Client: The target is a type II toxin-antitoxin system PemK/MazF family toxin from Methanomicrobiales: MCGRSTHTEGWRMTEPAQGSIILVDFSYSNQSQSKVRPALVVSNSRYNRISRDVIVMKITSRKPKMMAVGLTNADLSTGSLDHSSFVQADGIYALEKDLICDTIGIVNAAKMREIQNLVSELFSPDSE

The starting nanobody, numbered sequentially, is: QVQLVETGGGLVQAGGSLRLSCAASGSTRSITRMGWFRQAPGKEREFVATINLIPGDTYYADSVKGRFTISRDNGKNMVYLQMHSLKPEDTAIYYCAARAAVYSEDSVIKDYWGQGTQVTVSS

Computed backbone of the complex, before any changes:
Amino acid sequence: MCGRSTHTEGWRMTEPAQGSIILVDFSYSNQSQSKVRPALVVSNSRYNRISRDVIVMKITSRKPKMMAVGLTNADLSTGSLDHSSFVQADGIYALEKDLICDTIGIVNAAKMREIQNLVSELFSPDSE
Amino acid sequence: QVQLVETGGGLVQAGGSLRLSCAASGSTRSITRMGWFRQAPGKEREFVATINLIPGDTYYADSVKGRFTISRDNGKNMVYLQMHSLKPEDTAIYYCAARAAVYSEDSVIKDYWGQGTQVTVSS
Repeated sequence: MCGRSTHTEGWRMTEPAQGSIILVDFSYSNQSQSKVRPALVVSNSRYNRISRDVIVMKITSRKPKMMAVGLTNADLSTGSLDHSSFVQADGIYALEKDLICDTIGIVNAAKMREIQNLVSELFSPDSE
Repeated sequence: QVQLVETGGGLVQAGGSLRLSCAASGSTRSITRMGWFRQAPGKEREFVATINLIPGDTYYADSVKGRFTISRDNGKNMVYLQMHSLKPEDTAIYYCAARAAVYSEDSVIKDYWGQGTQVTVSS
């Protein structure tokens, strides 16, 4: 499959960086083609350097009911998206680096700050 | 949907230089990285160099670091491999490769390969 160990020996992967829009191997067994889904790398460079994982947020074309952050090509410092998308800021998960198939864009600083502010609010302590 | 054509191969003396070119045509907007691989007689194809179009970083096999440089010509879908200090061990067929990714909810990744160009380094 695309970013799995059977495919990575031929291609050198880009070091995952905070703000990268990556394609994640989402293939199940029995499929002849790699299926991929986009995700946003939100973990910082220190975490990314020492961990076997990166921390990511889901990207989807349908607007989530909550914690949705709009994402268009105007929000990218480099690369492009085929269509408008949403970052699901509460759709956070750890992802093994070996499952990263490609990097297709980098989110600009203003949009990353918007996302980081939402996550900070989400994780803020209860005031009881 | 991507076609790759290599040029620039040939015979060169050890210590010499050569520049390979790769022209991409077809659905090139979906290309996210390009690279060079090589295959010597009786050996498996091996990685030489890659340029990731996003963010633009480059990577090299240890055997070619400091001697080879991969680069891209903006707006022409051209990738180059500048080879210096060539050794007989560099003799191989050199293949241009491209990875294309179509982003959508059911995105697909596909690799494309050129036909190859022969590089022969004489002692």

Consultant: Every structure here, and every gain, loss or tie, is a computed estimate rather than a measurement.

Client: What does A98V+S104A do to the nanobody?

Consultant: It comes out ahead of the start in the prediction and becomes the baseline. Both CDR3 positions only graze the target, before and after: 98 at W11 and 104 at H83. The new contacts appear elsewhere, with the binder's F47, I54 and D111 settling against the target's R12, I106 and W11, respectively. Any benefit may be indirect, and neither change can be credited alone.

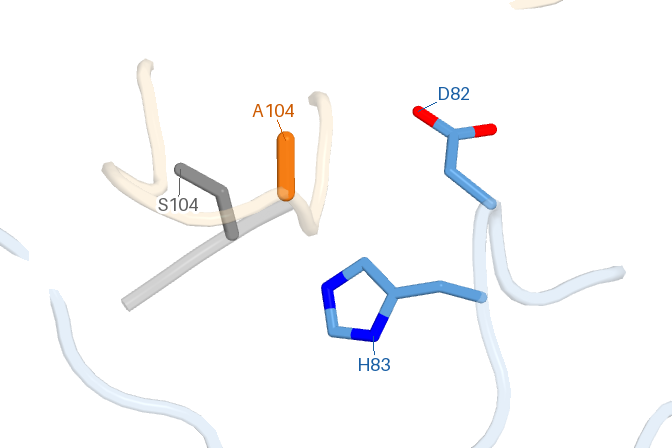
S104A beside the target's D82 and H83, with the old side chain gray, the new one orange and target residues blue. Each close-up shows one of several predicted models, with close polar atoms joined by dashes; the text follows the consensus of the predictions, so the two can differ.

Client: How about D57T+V98I+D106E?

Consultant: That design scores about level, so the baseline stays. In CDR2, T57 gives up the hydrogen bond that aspartate makes to the target's T14, while the binder's Y59 gains contact there. I98 still only brushes the target's W11, and the longer E106 just reaches its K35 and R37. The lost bond seems dispensable, or else is compensated.

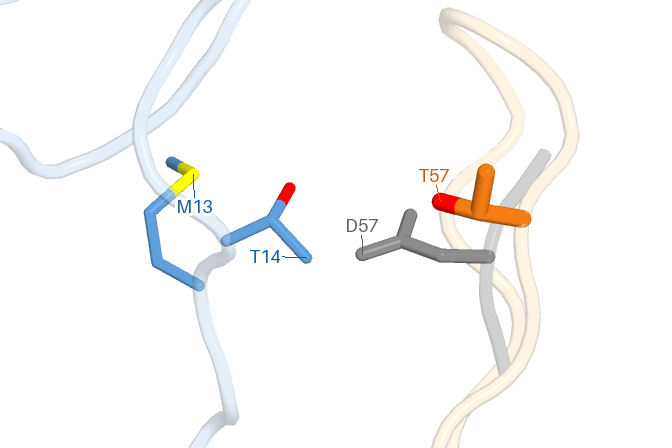
D57T with the target's M13 and T14.

Client: And D57G+Y59W?

Consultant: It ties with the baseline and is not kept. Glycine has no side chain to bond with the target's T14, but the larger ring of W59 covers T14 as well as R12. The binder's framework F37 also loses touch with the target's G10. These shifts may simply cancel.

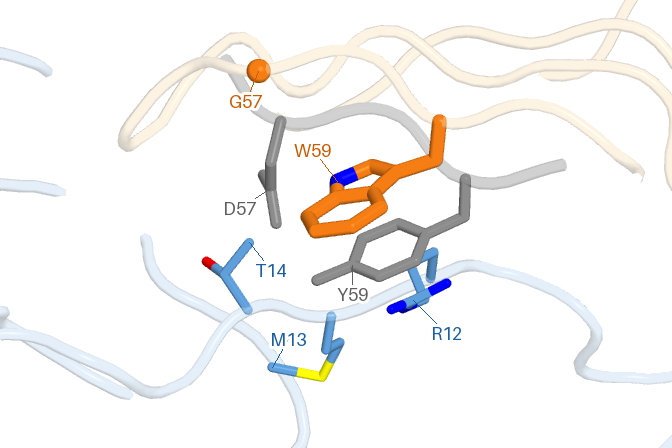
Y59W+D57G with the target's R12, M13 and T14.

Client: What happens with R33K+I54D+Y103W?

Consultant: It scores below the baseline, and its placement is too uncertain to read new contacts. In the baseline, CDR1's R33 forms a salt bridge with the target's D102 and hydrogen bonds to the backbone of R12 and C101. CDR2's I54 rests on the target's T78, T103, I104 and I106, while CDR3's Y103 lies against a patch including P38 and I104 and bonds to S85. Putting a charge on I54's largely nonpolar surface could be costly, but any of the three changes might contribute.

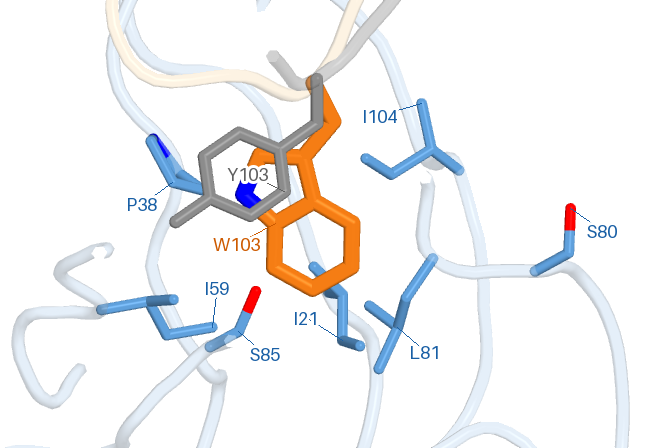
Y103W among target residues including P38, L81, S85 and I104.

Client: Where does G35I+I54Y+Y103S land?

Consultant: Far behind in the prediction, with no dependable binding geometry. Serine removes the ring that position 103 lays against the target's P38 and I104. Tyrosine adds bulk at 54, and isoleucine adds a branched side chain where CDR1's G35 skims the target's W11. Lost packing and crowding are both plausible causes.

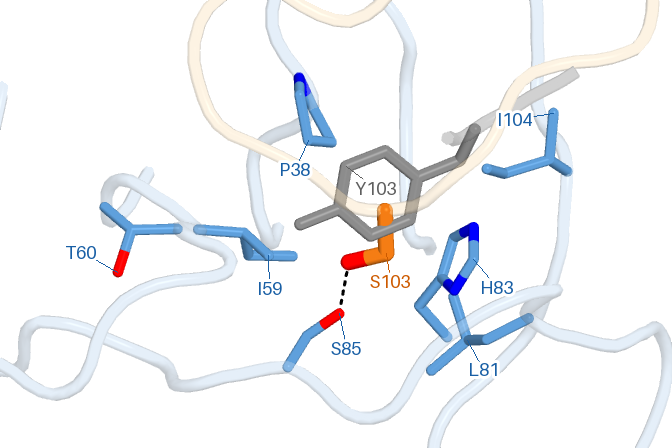
Y103S with target residues including P38, H83, S85 and I104.

Client: What about R33N+N52D+A104S?

Consultant: This design comes out behind the baseline in the prediction. N33 still touches the target's W11, but loses arginine's salt bridge to D102 and its backbone bonds. In CDR2, D52 bonds to the target's T14 where asparagine bonds to the R12 backbone, and restoring S104 leaves the faint contact with the target's H83 unchanged. Losing R33's network is a tempting explanation, though the new charge at 52 could matter too.

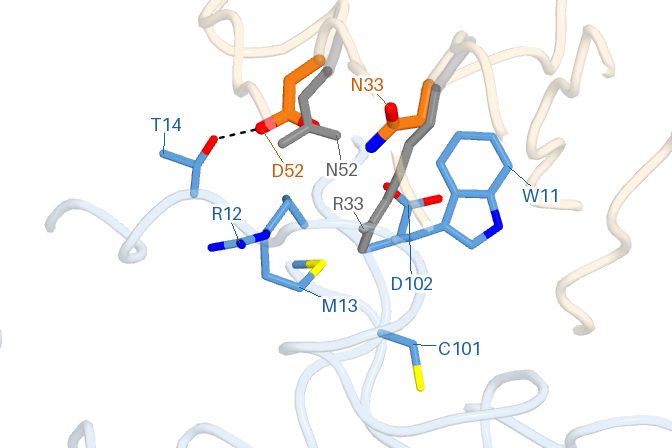
R33N+N52D with target residues including W11, R12, T14 and D102.

Client: How does T32Y+I54S compare?

Consultant: It scores far below the baseline, and the model cannot place it reliably. CDR1's small T32 sits against the target's D102 and hydrogen bonds to it, so a tyrosine may not fit. Serine at 54 also removes most of the hydrocarbon that covers the target's strand around I104.

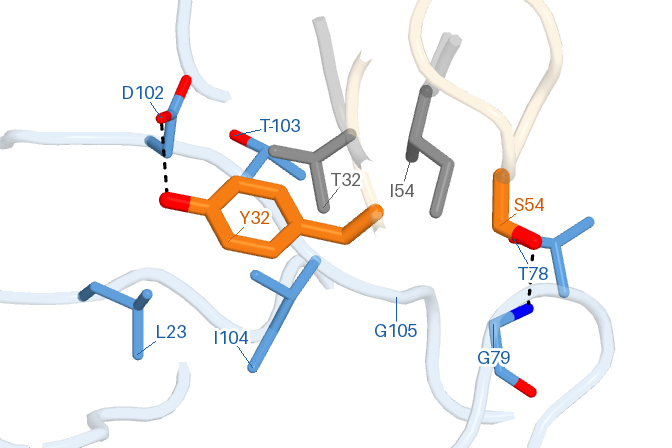
I54S+T32Y with target residues including T78, D102, T103 and I104.

Client: And T32M+V98D+R99M?

Consultant: The prediction puts it far behind, again without a trustworthy arrangement. Methionine cannot reproduce T32's hydrogen bond to the target's D102, and at 99 it replaces a CDR3 arginine that lies against the target's W11. D98 introduces a charge at a position that scarcely meets the target, which might disturb the loop itself. Their effects cannot be separated.

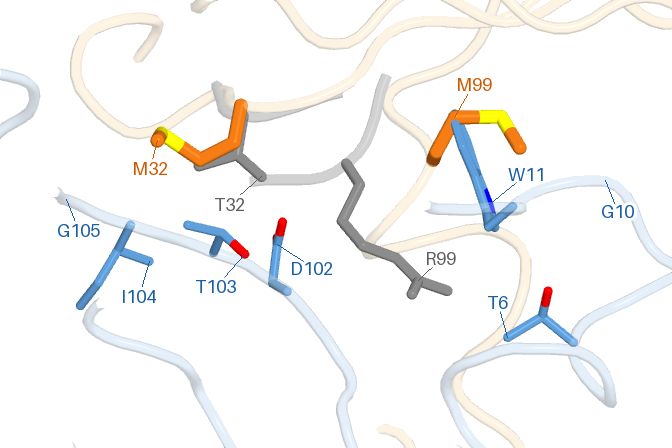
T32M+R99M, laid onto the earlier design's pose, with target residues including W11, D102 and I104.

Client: What does D57Q+I109K give?

Consultant: A design that scores below the baseline, with its position on the target in doubt. CDR3's I109 normally nestles against the target's L23, V36 and C101, a nonpolar patch poorly suited to lysine's charge. Since other designs lose the bond from 57 to the target's T14 and stay level, I109K is the likelier cause.

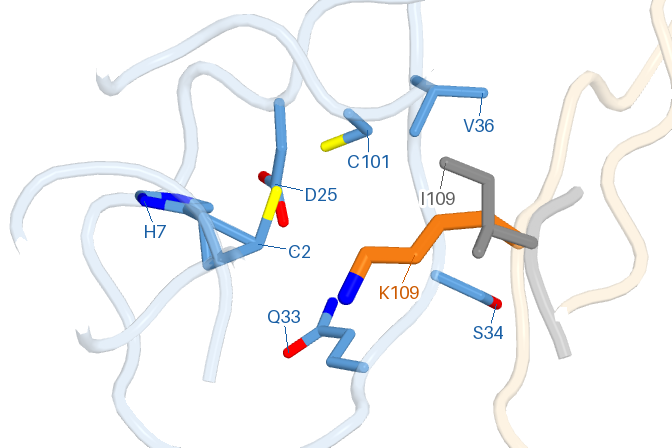
I109K with target residues including S34, V36 and C101.

Client: How about T50Y+I54S+I109G?

Consultant: It falls far behind in the prediction and yields no reliable complex. Two isoleucines shrink at once, presumably uncovering the target's I104 patch and its V36 patch. Meanwhile, tyrosine may crowd the target's W11, which CDR2's compact T50 already touches.

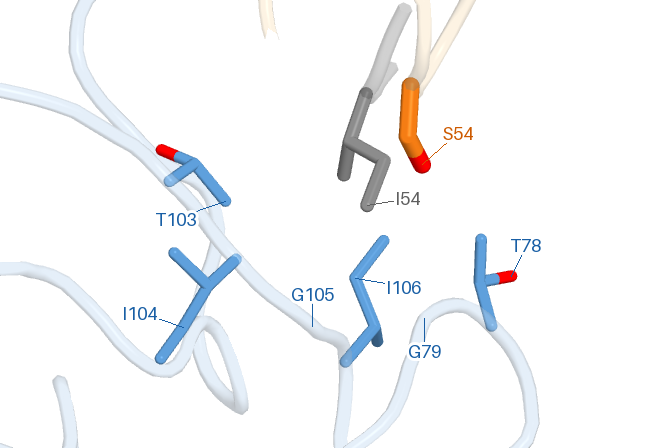
I54S, laid onto the earlier design's pose, with target residues including T78, T103, I104 and I106.

Client: What comes of R33A+P55L+D57S?

Consultant: It scores above the baseline and replaces it. A33 gives up arginine's salt bridge and hydrogen bonds, barely reaching the target's W11, so that network is not essential after all. In CDR2, P55 has no lasting contact, whereas L55 lies on the target's T103 and I106, although neighboring I54 lets go of the target's T78 and I106. S57 keeps the bond to the target's T14, and the binder's I109 gains a backbone bond with the target's S34. Leucine's added nonpolar contact may help, but it is not tested alone.

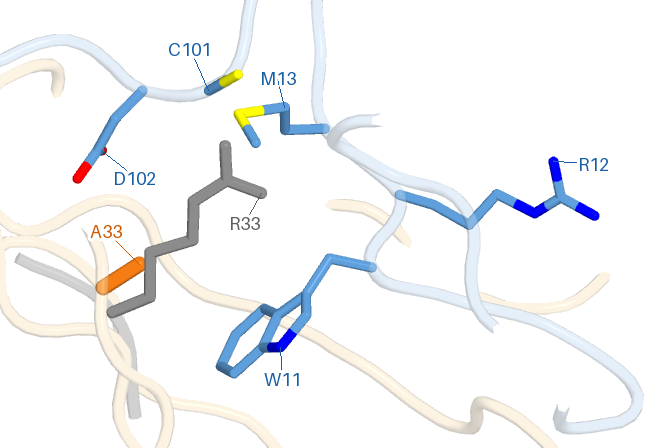
R33A with target residues including W11, R12, C101 and D102.

Client: And I54V+Y59M+D106N?

Consultant: The prediction shows little difference, so the baseline holds. V54 loses the target's T103 but keeps I104 and G105, suggesting that a slightly smaller branched hydrocarbon is enough. M59 retains tyrosine's contacts with the target's R12 and M13 and adds T14. Position 106 stays essentially clear of the target.

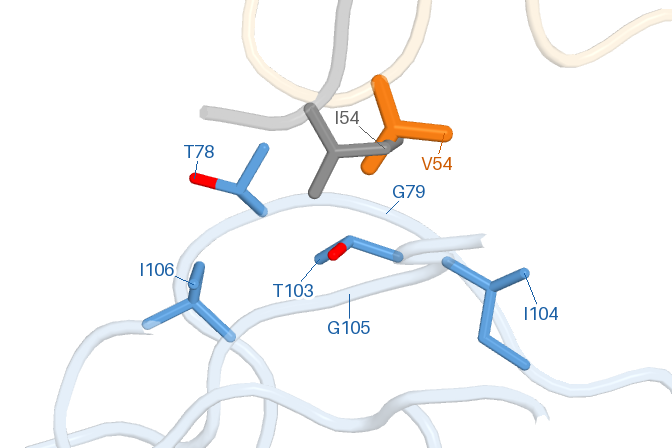
I54V with target residues including T103, I104 and G105.

Client: What about M34W+L55H+R99D?

Consultant: That scores far below the baseline, with no credible placement. The baseline's R99 touches the target's W11 and D102 and bonds to the C101 backbone, so aspartate there could be repelled by D102. Histidine makes the contact at 55 more polar. CDR1's M34 hardly meets the target and typically points into a nanobody's core, where tryptophan might strain the fold.

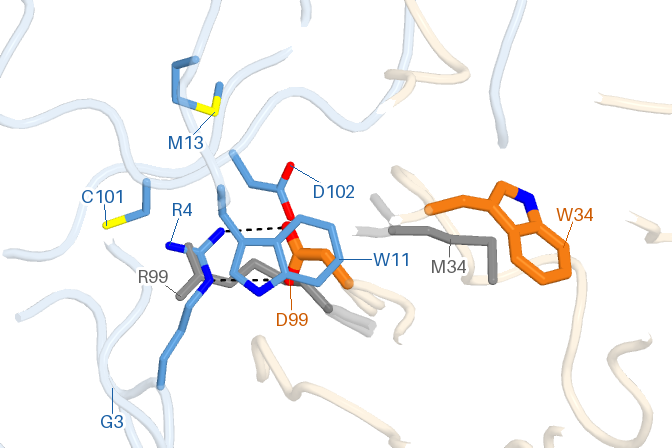
R99D+M34W with target residues including R4, W11, C101 and D102.

Client: How does T32V+A33E+Y59S fare?

Consultant: It comes out ahead in the prediction and is the new baseline. V32, similar in shape to threonine, loses the hydrogen bond to the target's D102 but touches both D102 and I104. E33 lies against the target's W11 and forms a salt bridge with R4, despite the like charge of D102 nearby. S59 only grazes the target's R12, surrendering tyrosine's packing. Elsewhere, the binder's R99 bonds to the target's C2 backbone, while S107 and I109 lose their backbone bonds to the target. Engaging the target's N-terminal loop may outweigh those losses.

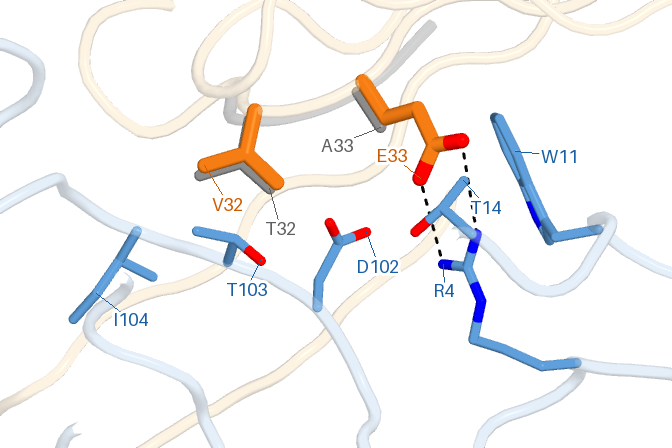
T32V+A33E with target residues including R4, W11, D102 and I104.

Client: And A101P+D106V+D111E?

Consultant: This design scores far above the baseline and is carried forward. All three changes are in CDR3. P101 sits against the target's L23, which alanine only brushes, while the binder's I109 leaves L23. E111 keeps aspartate's hydrogen bond and packing with the target's W11, and position 106 still has no consistent partner. The binder's R99 adds contact with the target's R4. Proline may stiffen the loop in a useful shape, but the contacts do not explain so large a gain.

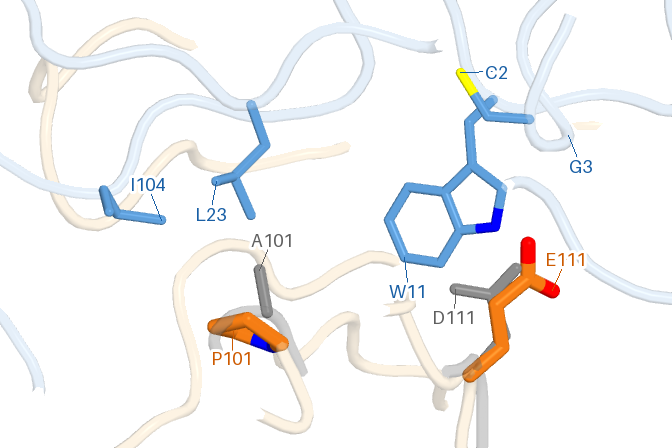
D111E+A101P with target residues including W11, L23 and I104.

Client: Which design is best overall?

Consultant: That one, which comes out far ahead of the start, with a confidently predicted interface: QVQLVETGGGLVQAGGSLRLSCAASGSTRSIVEMGWFRQAPGKEREFVATINLILGSTSYADSVKGRFTISRDNGKNMVYLQMHSLKPEDTAIYYCAVRAPVYAEVSVIKEYWGQGTQVTVSS

It carries T32V+R33E+P55L+D57S+Y59S+A98V+A101P+S104A+D106V+D111E.

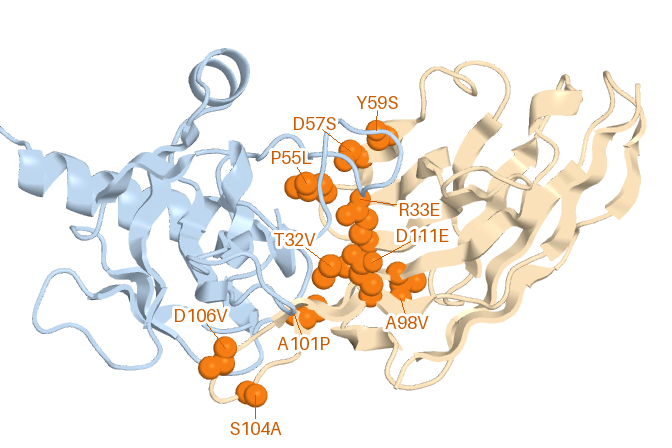
The final complex, with the target pale blue, the binder pale orange and side chains that differ from the start as orange spheres.

Client: What does this target want from a binder?

Consultant: The predictions favor surrounding the target's W11, here with the binder's E33, F37, T50, A97, R99 and the hydrogen-bonding E111. They also favor nonpolar cover on the target's strands: compact V32, isoleucine or valine at 54, L55 and aromatic Y103 around T103 to I106, P101 on L23, and I109 on V36 and C101. In the best design, the binder's E33 pairs with the target's R4, and its R99 with D102. Binder positions 57, 59 and 106 look tolerant.

The predictions argue against bulky side chains at 32, 35 or 50, polar replacements at 54, a charge or glycine at 109, and giving up R99 or Y103. Because every design combines several changes, these remain inferences about individual positions.